# A minibinder against a bacterial MoaB/Mog domain-containing protein

An aspartate stood out in the largely nonpolar binding site of this bacterial MoaB/Mog domain-containing protein, lying in a loop just ahead of a β-strand flanked by helices. A 66-residue minibinder covering the site was varied through swaps chosen by a script. All structures and outcomes described here were computed, and none was measured.

Target: MTDAIVAAVVAGADLVVTTGGTGLGPRDVTPQATSMLIDYEVPGISELMRRSGAASTPMAVLSRGLAGVRGHALILNVPGSMKGATESLEAVLPVLGHAMQVLHGHTRHE

Starting binder: MKELVKLLIKLLRENPEKFRIYLIDIDENGEEHIFIIKSGGEISIEIKGEKAEKLKKEIEELVKEN

A model of the two together, with the target as the first chain:
């Protein structure tokens, strides 16, 4: 997981989305791995994803997915279930374009 | 998987900038599947992983629809 994320950032990714590994099991290590890689967290994004999922099922609060920045890339952990992943990504989709633009330096000093 | 790719295509079409998006999926066997979604005139998708051929036609159809 970490090697794939780092390789994507080095290759010039603007957004890296990971699926799975965000639960409470012993092999759910995606958030820890992501935490070790990012320069800083963007906690509002992960909070919005969980809030949106919680509207569908209380089990969404058990997701440990993070959102953070490494270099110019935004890294986003979504759940492994397709329903949870789709709901999470859809909830934050309205802000991802602007976030990528800011990180890429394409917006005027905002 | 197809639904996630569809959302990422939508994101790229809503932004005229040339962005590169990586979608990293790990299956139950620990195998990684990497989808590289790029815009640069037309949206293109590259898939890496042992099961990439199985998904290729479905993903190419999504690009045509969106």
């Amino acid at each position: 997981m970490t090697d794939a994320i780092v390789a994507a950032v080095v290759a010039g990714a603007d957004l890296v989305v990971t699926t799975g590994g965000t639960g409470l099991g012993p092999r759910d290590v995606t958030p820890q791995a992501t935490s070790m890689l990012i320069d800083y967290e963007v906690p509002g994004i992960s909070e919005l994803m969980r809030r949106s999922g919680a509207a569908s099922t209380p089990m969404a609060v058990l997701s440990r997915g993070l959102a953070g920045v490494r270099g110019h890339a935004l890294i986003l952990n979504v759940p492994g279930s397709m329903k949870g992943a789709t709901e999470s990504l859809e909830a934050v989709l309205p802000v991802l374009g602007h976030a990528m633009q800011v990180l890429h330096g394409h917006t005027r000093h905002e | 998987m197809k639904e996630l790719v569809k959302l990422l295509i939508k994101l790229l079409r809503e932004n005229p900038e040339k962005f590169r998006i990586y979608l990293i999926d790990i299956d139950e066997n620990g195998e990684e599947h990497i989808f590289i979604i790029k815009s640069g005139g037309e949206i293109s998708i590259e898939i890496k992983g042992e099961k990439a051929e199985k998904l290729k036609k479905e993903i190419e159809e999504l690009v045509k629809e969106n």

In the starting model, the binder's first strand paired with the target backbone from that aspartate, Asp14, to Thr19. The binder's first helix laid Leu4, Leu7, Leu8 and Leu11 against a helical stretch of the target from Met82 to Met100. The binder loop between them reached target Gln101 and His104, while its second strand met target Met1. Each candidate was made from the incumbent, the best design up to that point, and compared with it.

## The paired strand and the first helix

Once I21K was introduced, the binder was predicted to become far weaker. Ile21, in its first strand, had rested against target Leu15, and with lysine no reliable bound arrangement emerged. Placing a charge against this nonpolar surface was probably too costly, and the starting design was retained.

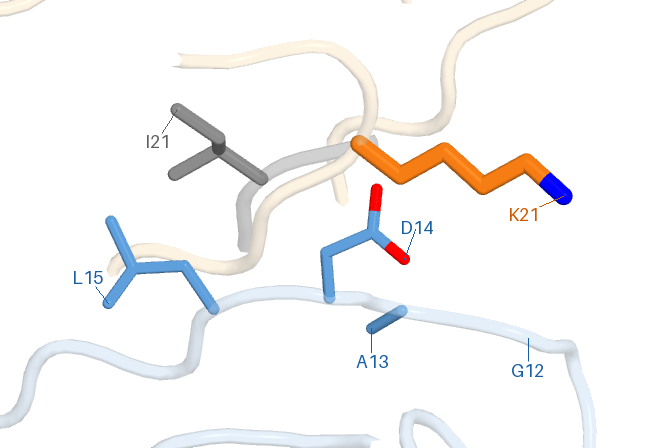
I21K near target Gly12, Ala13, Asp14 and Leu15, with the old side chain gray, the new one orange and target residues blue. Each close-up shows one of several predicted models, with close polar atoms joined by dashes; only those that persist from model to model count as bonds in the text.

L8I was evaluated for its effect on binding, and the prediction was neutral. In the binder's helix, Leu8 had leaned on target Leu89, which isoleucine only grazed. Keeping a hydrocarbon of the same size apparently sufficed, but the swap was not adopted.

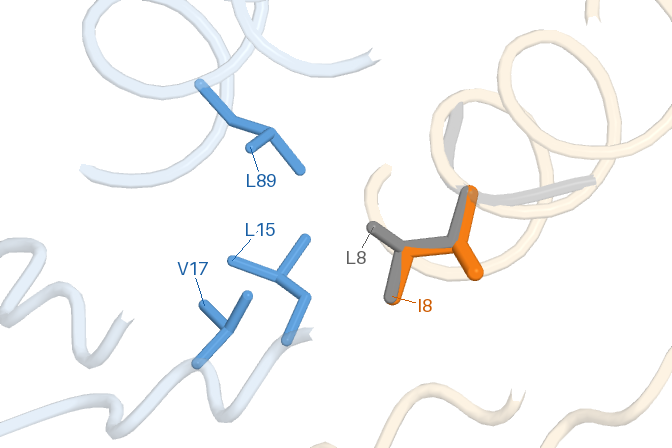
L8I with target Leu15, Val17 and Leu89.

## The loop and the ends of the first strand

The interface with F19R was predicted to be better than the incumbent's. Binder loop residue Phe19 had contacted target Asp14, Met100, Gln101 and His104. Arginine kept all but Gln101, which also lost its hydrogen bond from binder Asn15. A long, positive side chain plausibly suited the acidic Asp14 while still covering Met100, although this model showed no salt bridge. The candidate became the incumbent.

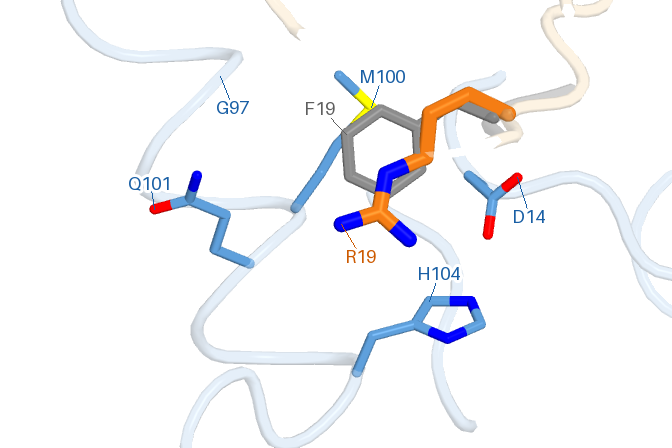
F19R among target Asp14, Gly97, Met100, Gln101 and His104.

Next to the incumbent, the N15Q candidate was predicted to bind about equally well. Asn15 in the binder's loop had only brushed target Gly97, whereas the longer glutamine settled against Gly97 and Met100. Losses elsewhere may have offset this: binder Arg19 left target His104, and binder Arg20 lost its backbone pairing with target Leu15. Asn15 stayed.

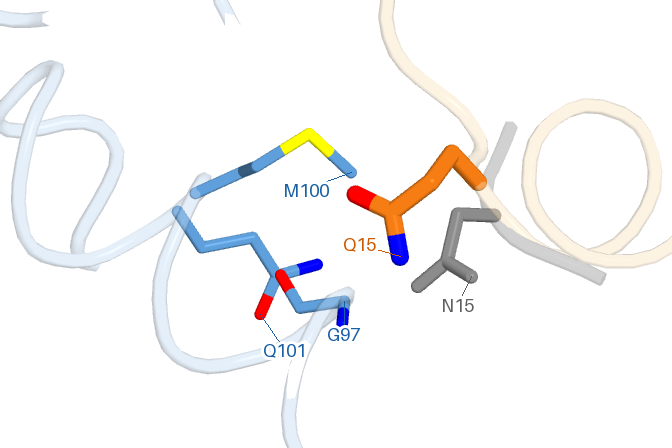
N15Q beside target Gly97, Met100 and Gln101.

For predicted binding, I26K was beneficial. Late in the binder's first strand, Ile26 had lain against target Met1. Lysine gave up that contact, and its backbone formed a hydrogen bond to target Thr19. The gain may have come from a better-seated strand end, since the charged group itself had no evident partner. The swap was carried forward with F19R.

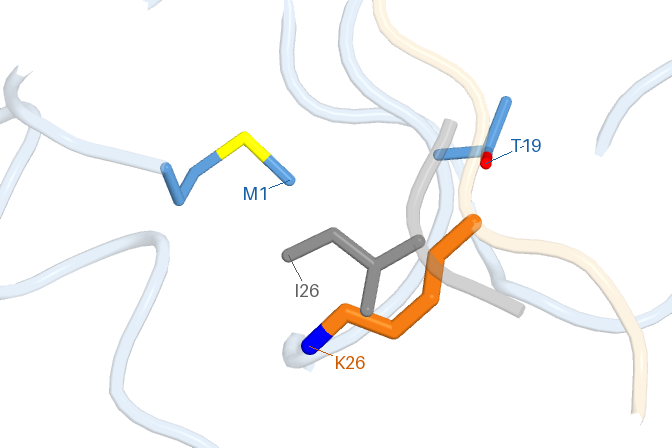
I26K with target Met1 and Thr19.

With R20K, the candidate likely ranked alongside the incumbent in predicted binding. At the start of the binder's first strand, lysine reproduced arginine's hydrogen bond to the backbone of target Ala11, its contact with Ala13 and its backbone bonds to Asp14. Either long, basic residue seemed adequate, and Arg20 was kept.

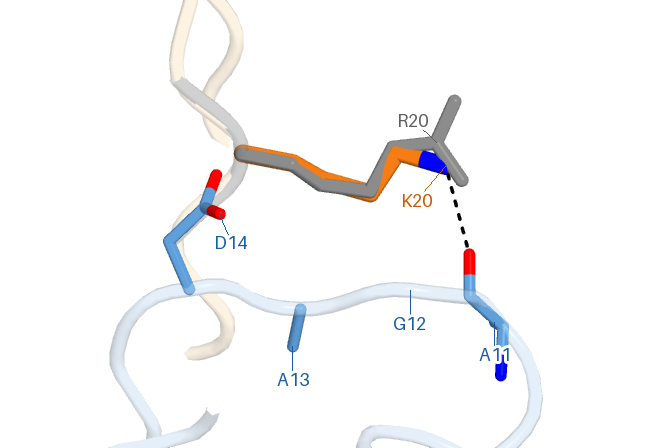
R20K beside target Ala11, Gly12, Ala13 and Asp14.

Once E17G was introduced, modelled binding became neither tighter nor weaker. Binder loop residue Glu17 had touched and hydrogen-bonded to target Gln101, while glycine made no lasting contact. Rearrangement perhaps compensated, as binder Asn15 met target Gly97 and binder Arg19 traded target His104 for a salt bridge with Asp14. The incumbent stood.

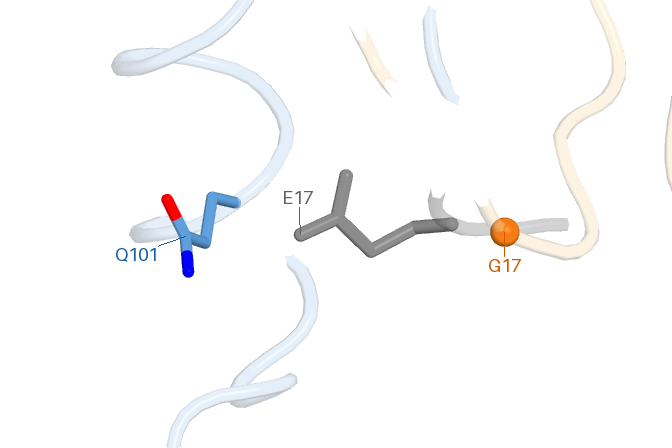
E17G next to target Gln101.

## The strand centre and its flanks

L23D was assessed for its effect on binding, and the prediction was strongly unfavorable. Leu23, midway along the binder's first strand, had covered target Val17. With aspartate, the binder could not be placed with confidence, probably because a short, charged group would have to shed water against a hydrocarbon surface. The swap was discarded.

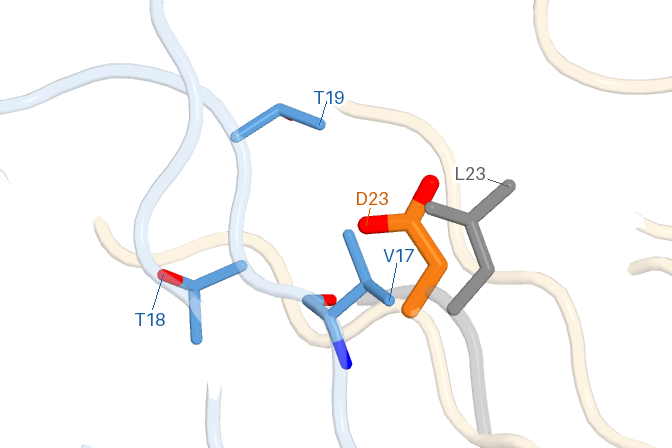
L23D opposite target Val17, Thr18 and Thr19.

The interface with M1F was predicted to be worse than the incumbent's. The binder's first residue only skimmed target Met82, whether it was methionine or phenylalanine. The contacts did not explain the decline, and methionine remained.

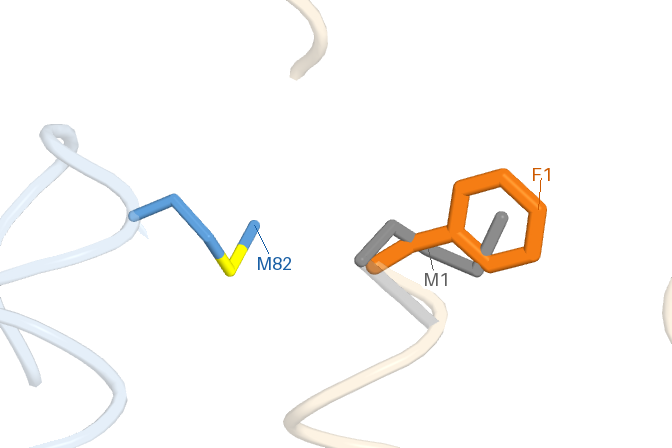
The binder's M1F swap near target Met82.

Compared with the incumbent, the E32D candidate was expected to bind far worse. In the binder's second strand, aspartate preserved glutamate's hydrogen bond to the backbone of target Met1 and added contact with Ala4. However, binder Ile24 lost target Thr18, and binder Lys26 lost its bond to target Thr19. Reaching Met1 with a shorter side chain may have pulled the neighbouring strand out of place. Glu32 was retained.

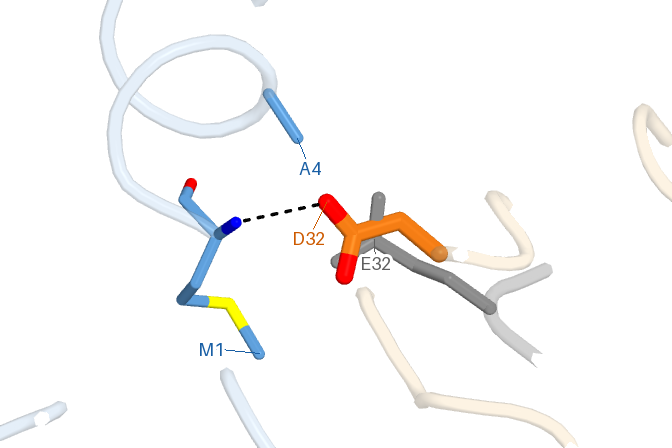
E32D with target Met1 and Ala4.

For modelled binding, L11K was detrimental. Leu11 in the binder's helix had nestled among target Leu93, Leu96 and Met100. Lysine held only Leu93, adding a hydrogen bond to its backbone, while binder Arg19 and Lys26 lost their links to target His104 and Thr19, respectively. The polar bond apparently could not replace the nonpolar packing, and the swap was dropped.

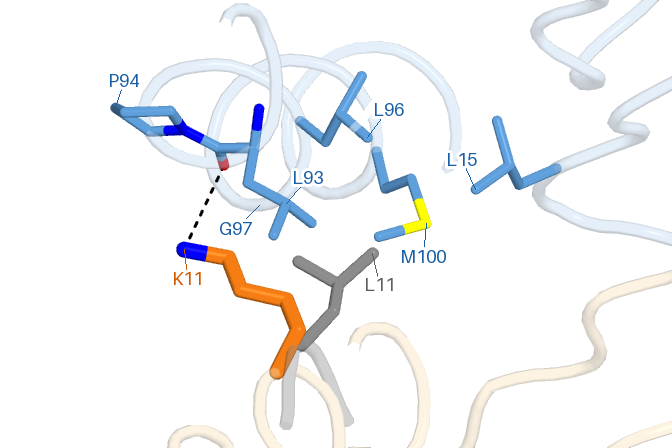
L11K among target Leu15, Leu93, Leu96 and Met100.

With L23R, the candidate ranked far below the incumbent in predicted binding. Where the binder's strand leucine had sat firmly on target Val17, arginine scarcely reached Val17 and Thr19. Binder Arg19 gained a salt bridge to target Asp14 but left His104, and binder Lys26 lost its backbone bond. Both charges had now fared badly here, suggesting a need for a nonpolar side chain. Leu23 stayed.

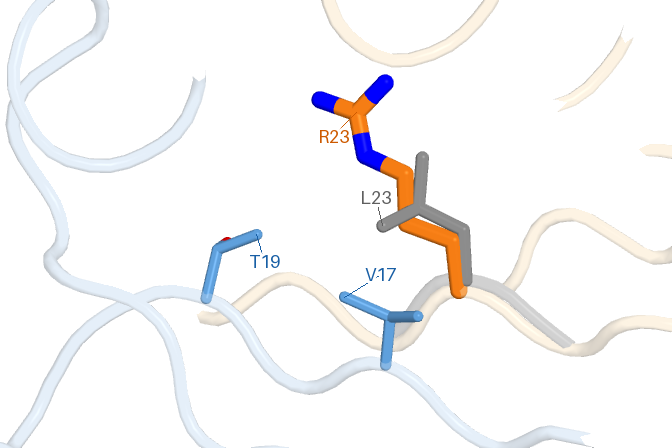
L23R opposite target Val17 and Thr19.

Once I34Y was introduced, the binder was predicted to become much weaker. Ile34 in its second strand had made only glancing contact with target Ala4. Tyrosine pressed against that alanine, but the bond from binder Lys26 to target Thr19 disappeared. The larger ring may have shifted the binder's strands, and it was not kept.

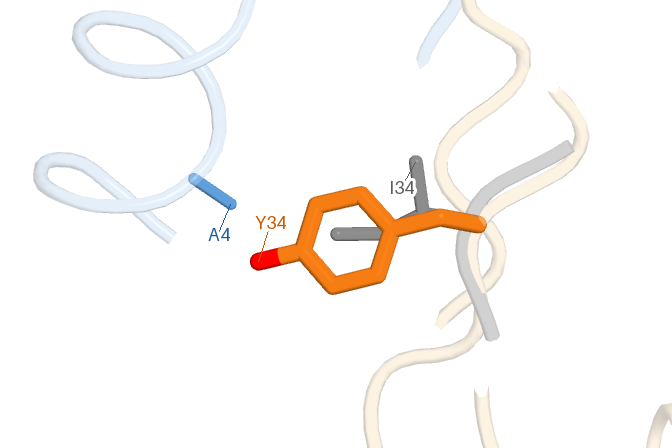
I34Y beside target Ala4.

## Side chains facing the target's helices

R19V was evaluated for binding, and the computed verdict was strongly unfavorable. Arginine in the binder's loop had spanned target Asp14, Met100 and His104, but valine reached only Met100. Binder Arg20 also lost its bond to target Ala11, and binder Tyr22 left target Val16. New contacts from binder Arg20 to target Gly12 and binder His33 to target Ala4 did not compensate. The short, branched residue seemed to unsettle the adjoining strand and was rejected.

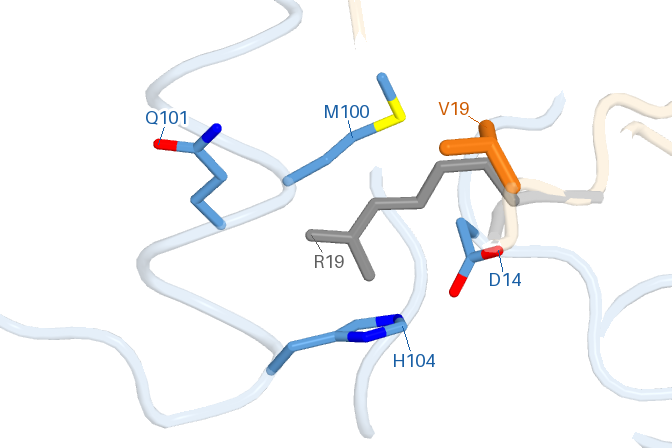
R19V with target Asp14, Met100, Gln101 and His104.

The predicted interface with L7S was likely on a par with the incumbent's. Binder helix residue Leu7 had touched target Thr86, Leu89 and Glu90. Serine kept Leu89 and hydrogen-bonded to Glu90, while binder Glu3 picked up Thr86. This partly polar patch appeared to accept either chemistry, and Leu7 was left in place.

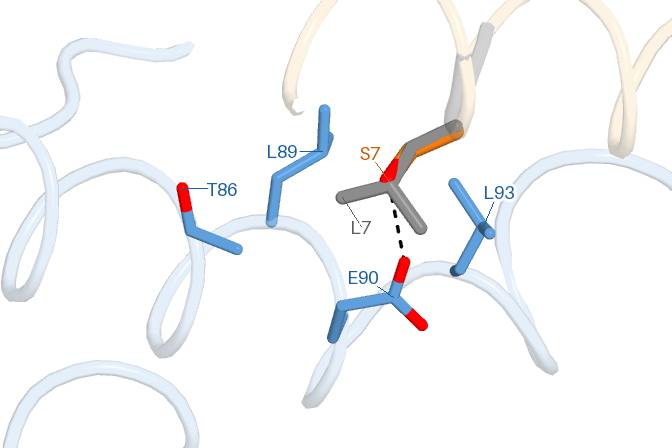
L7S near target Thr86, Leu89, Glu90 and Leu93.

Next to the incumbent, the R19L candidate was predicted to bind worse. Leucine kept the loop position's contacts with target Asp14 and Met100 but missed His104, which bonded to binder Glu17 instead. Binder Lys26 also lost its bond to target Thr19. The decline was smaller than with valine, consistent with reach mattering here as well as charge. Arg19 remained.

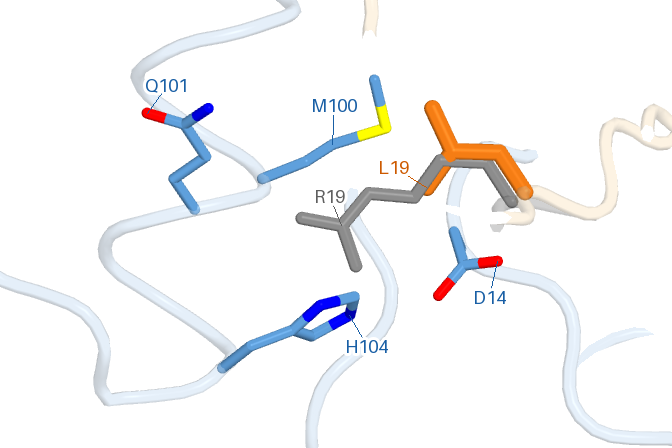
R19L with target Asp14, Met100, Gln101 and His104.

For expected binding, I24W was neutral. In the binder's first strand, tryptophan maintained the backbone pairing with target Val17 and Thr19 and the contacts with Met1, Ala4 and Thr18, but lacked isoleucine's contacts with Ile5 and Val16. Its broad ring may have made up the difference. The incumbent was unchanged.

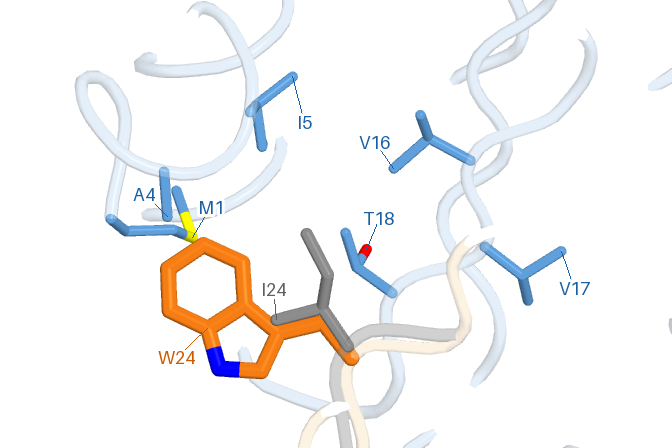
I24W among target Met1, Ala4, Ile5, Val16, Val17 and Thr18.

With Y22N, predicted binding fell far below the incumbent's. Tyr22 in the binder's first strand had covered target Ala8, Ala13 and Val16, whereas asparagine kept only Ala8 and the backbone pairing. Binder Arg20, Ile24 and Lys26 each lost an interaction too, although binder Glu31 and His33 gained contacts with target Met1 and Ala4, respectively. The ring probably helped seat the whole strand, and it was retained.

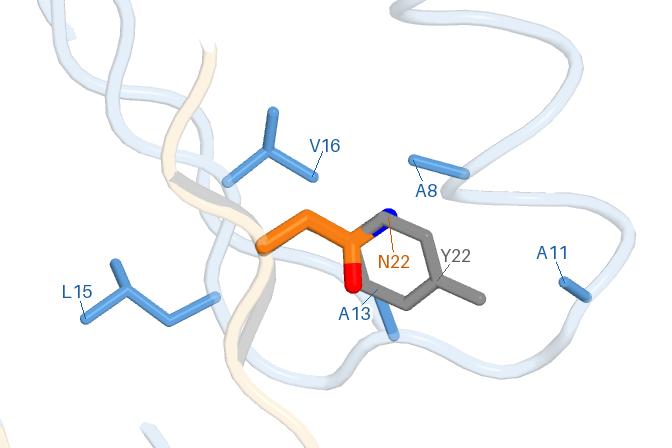
Y22N among target Ala8, Ala11, Ala13, Leu15 and Val16.

Once E3N was introduced, the binder was predicted to be neither tighter nor weaker. Glu3, early in its helix, had lightly touched target Met82 and Thr86, and asparagine sat more closely on Thr86. This peripheral contact seemed to matter little, and the swap was not taken up.

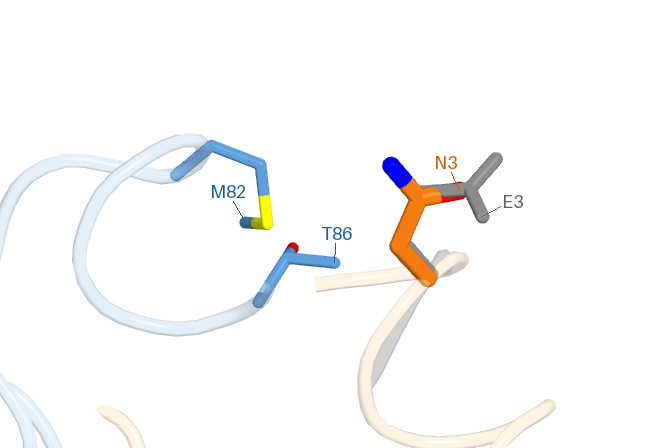
E3N near target Met82 and Thr86.

## What the target wants from a binder

The best design overall was F19R+I26K, which had a confidently modelled interface and was predicted to bind far better than the start.

Final binder: MKELVKLLIKLLRENPEKRRIYLIDKDENGEEHIFIIKSGGEISIEIKGEKAEKLKKEIEELVKEN

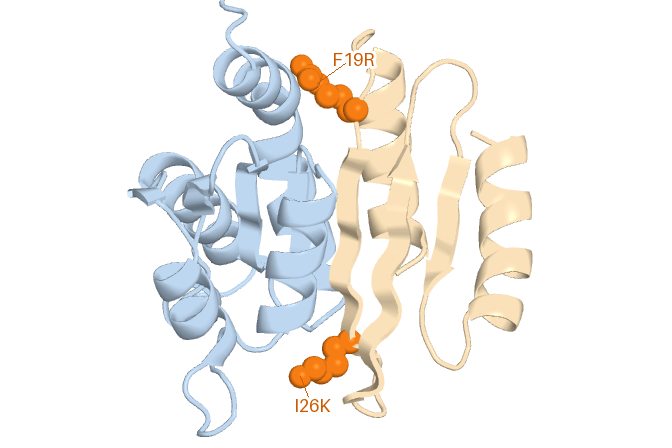
The final complex, with the target pale blue, the binder pale orange and the side chains changed by F19R+I26K as orange spheres.

The predictions favored a binder strand paired along target Asp14 to Thr19 and supported by nonpolar packing: binder Ile21 on target Leu15, Leu23 on Val17, and the Tyr22 ring across Ala8, Ala13 and Val16. In the binder's helix, they favored a hydrophobic residue at position 11, facing target Leu93, Leu96 and Met100. Long, basic side chains suited the strand's ends, with arginine at binder position 19, arginine or lysine at 20, and lysine at 26. Binder position 24 accepted either isoleucine or tryptophan, and positions 3, 7, 8, 15 and 17 each tolerated the one alternative tried.

The predictions disfavored charge at binder positions 11, 21 and 23, shorter side chains at 19, 22 and 32, and aromatic replacements at 1 and 34. Added contacts were a poor guide on their own, since several candidates gained one while loosening the paired strand and were predicted to bind worse.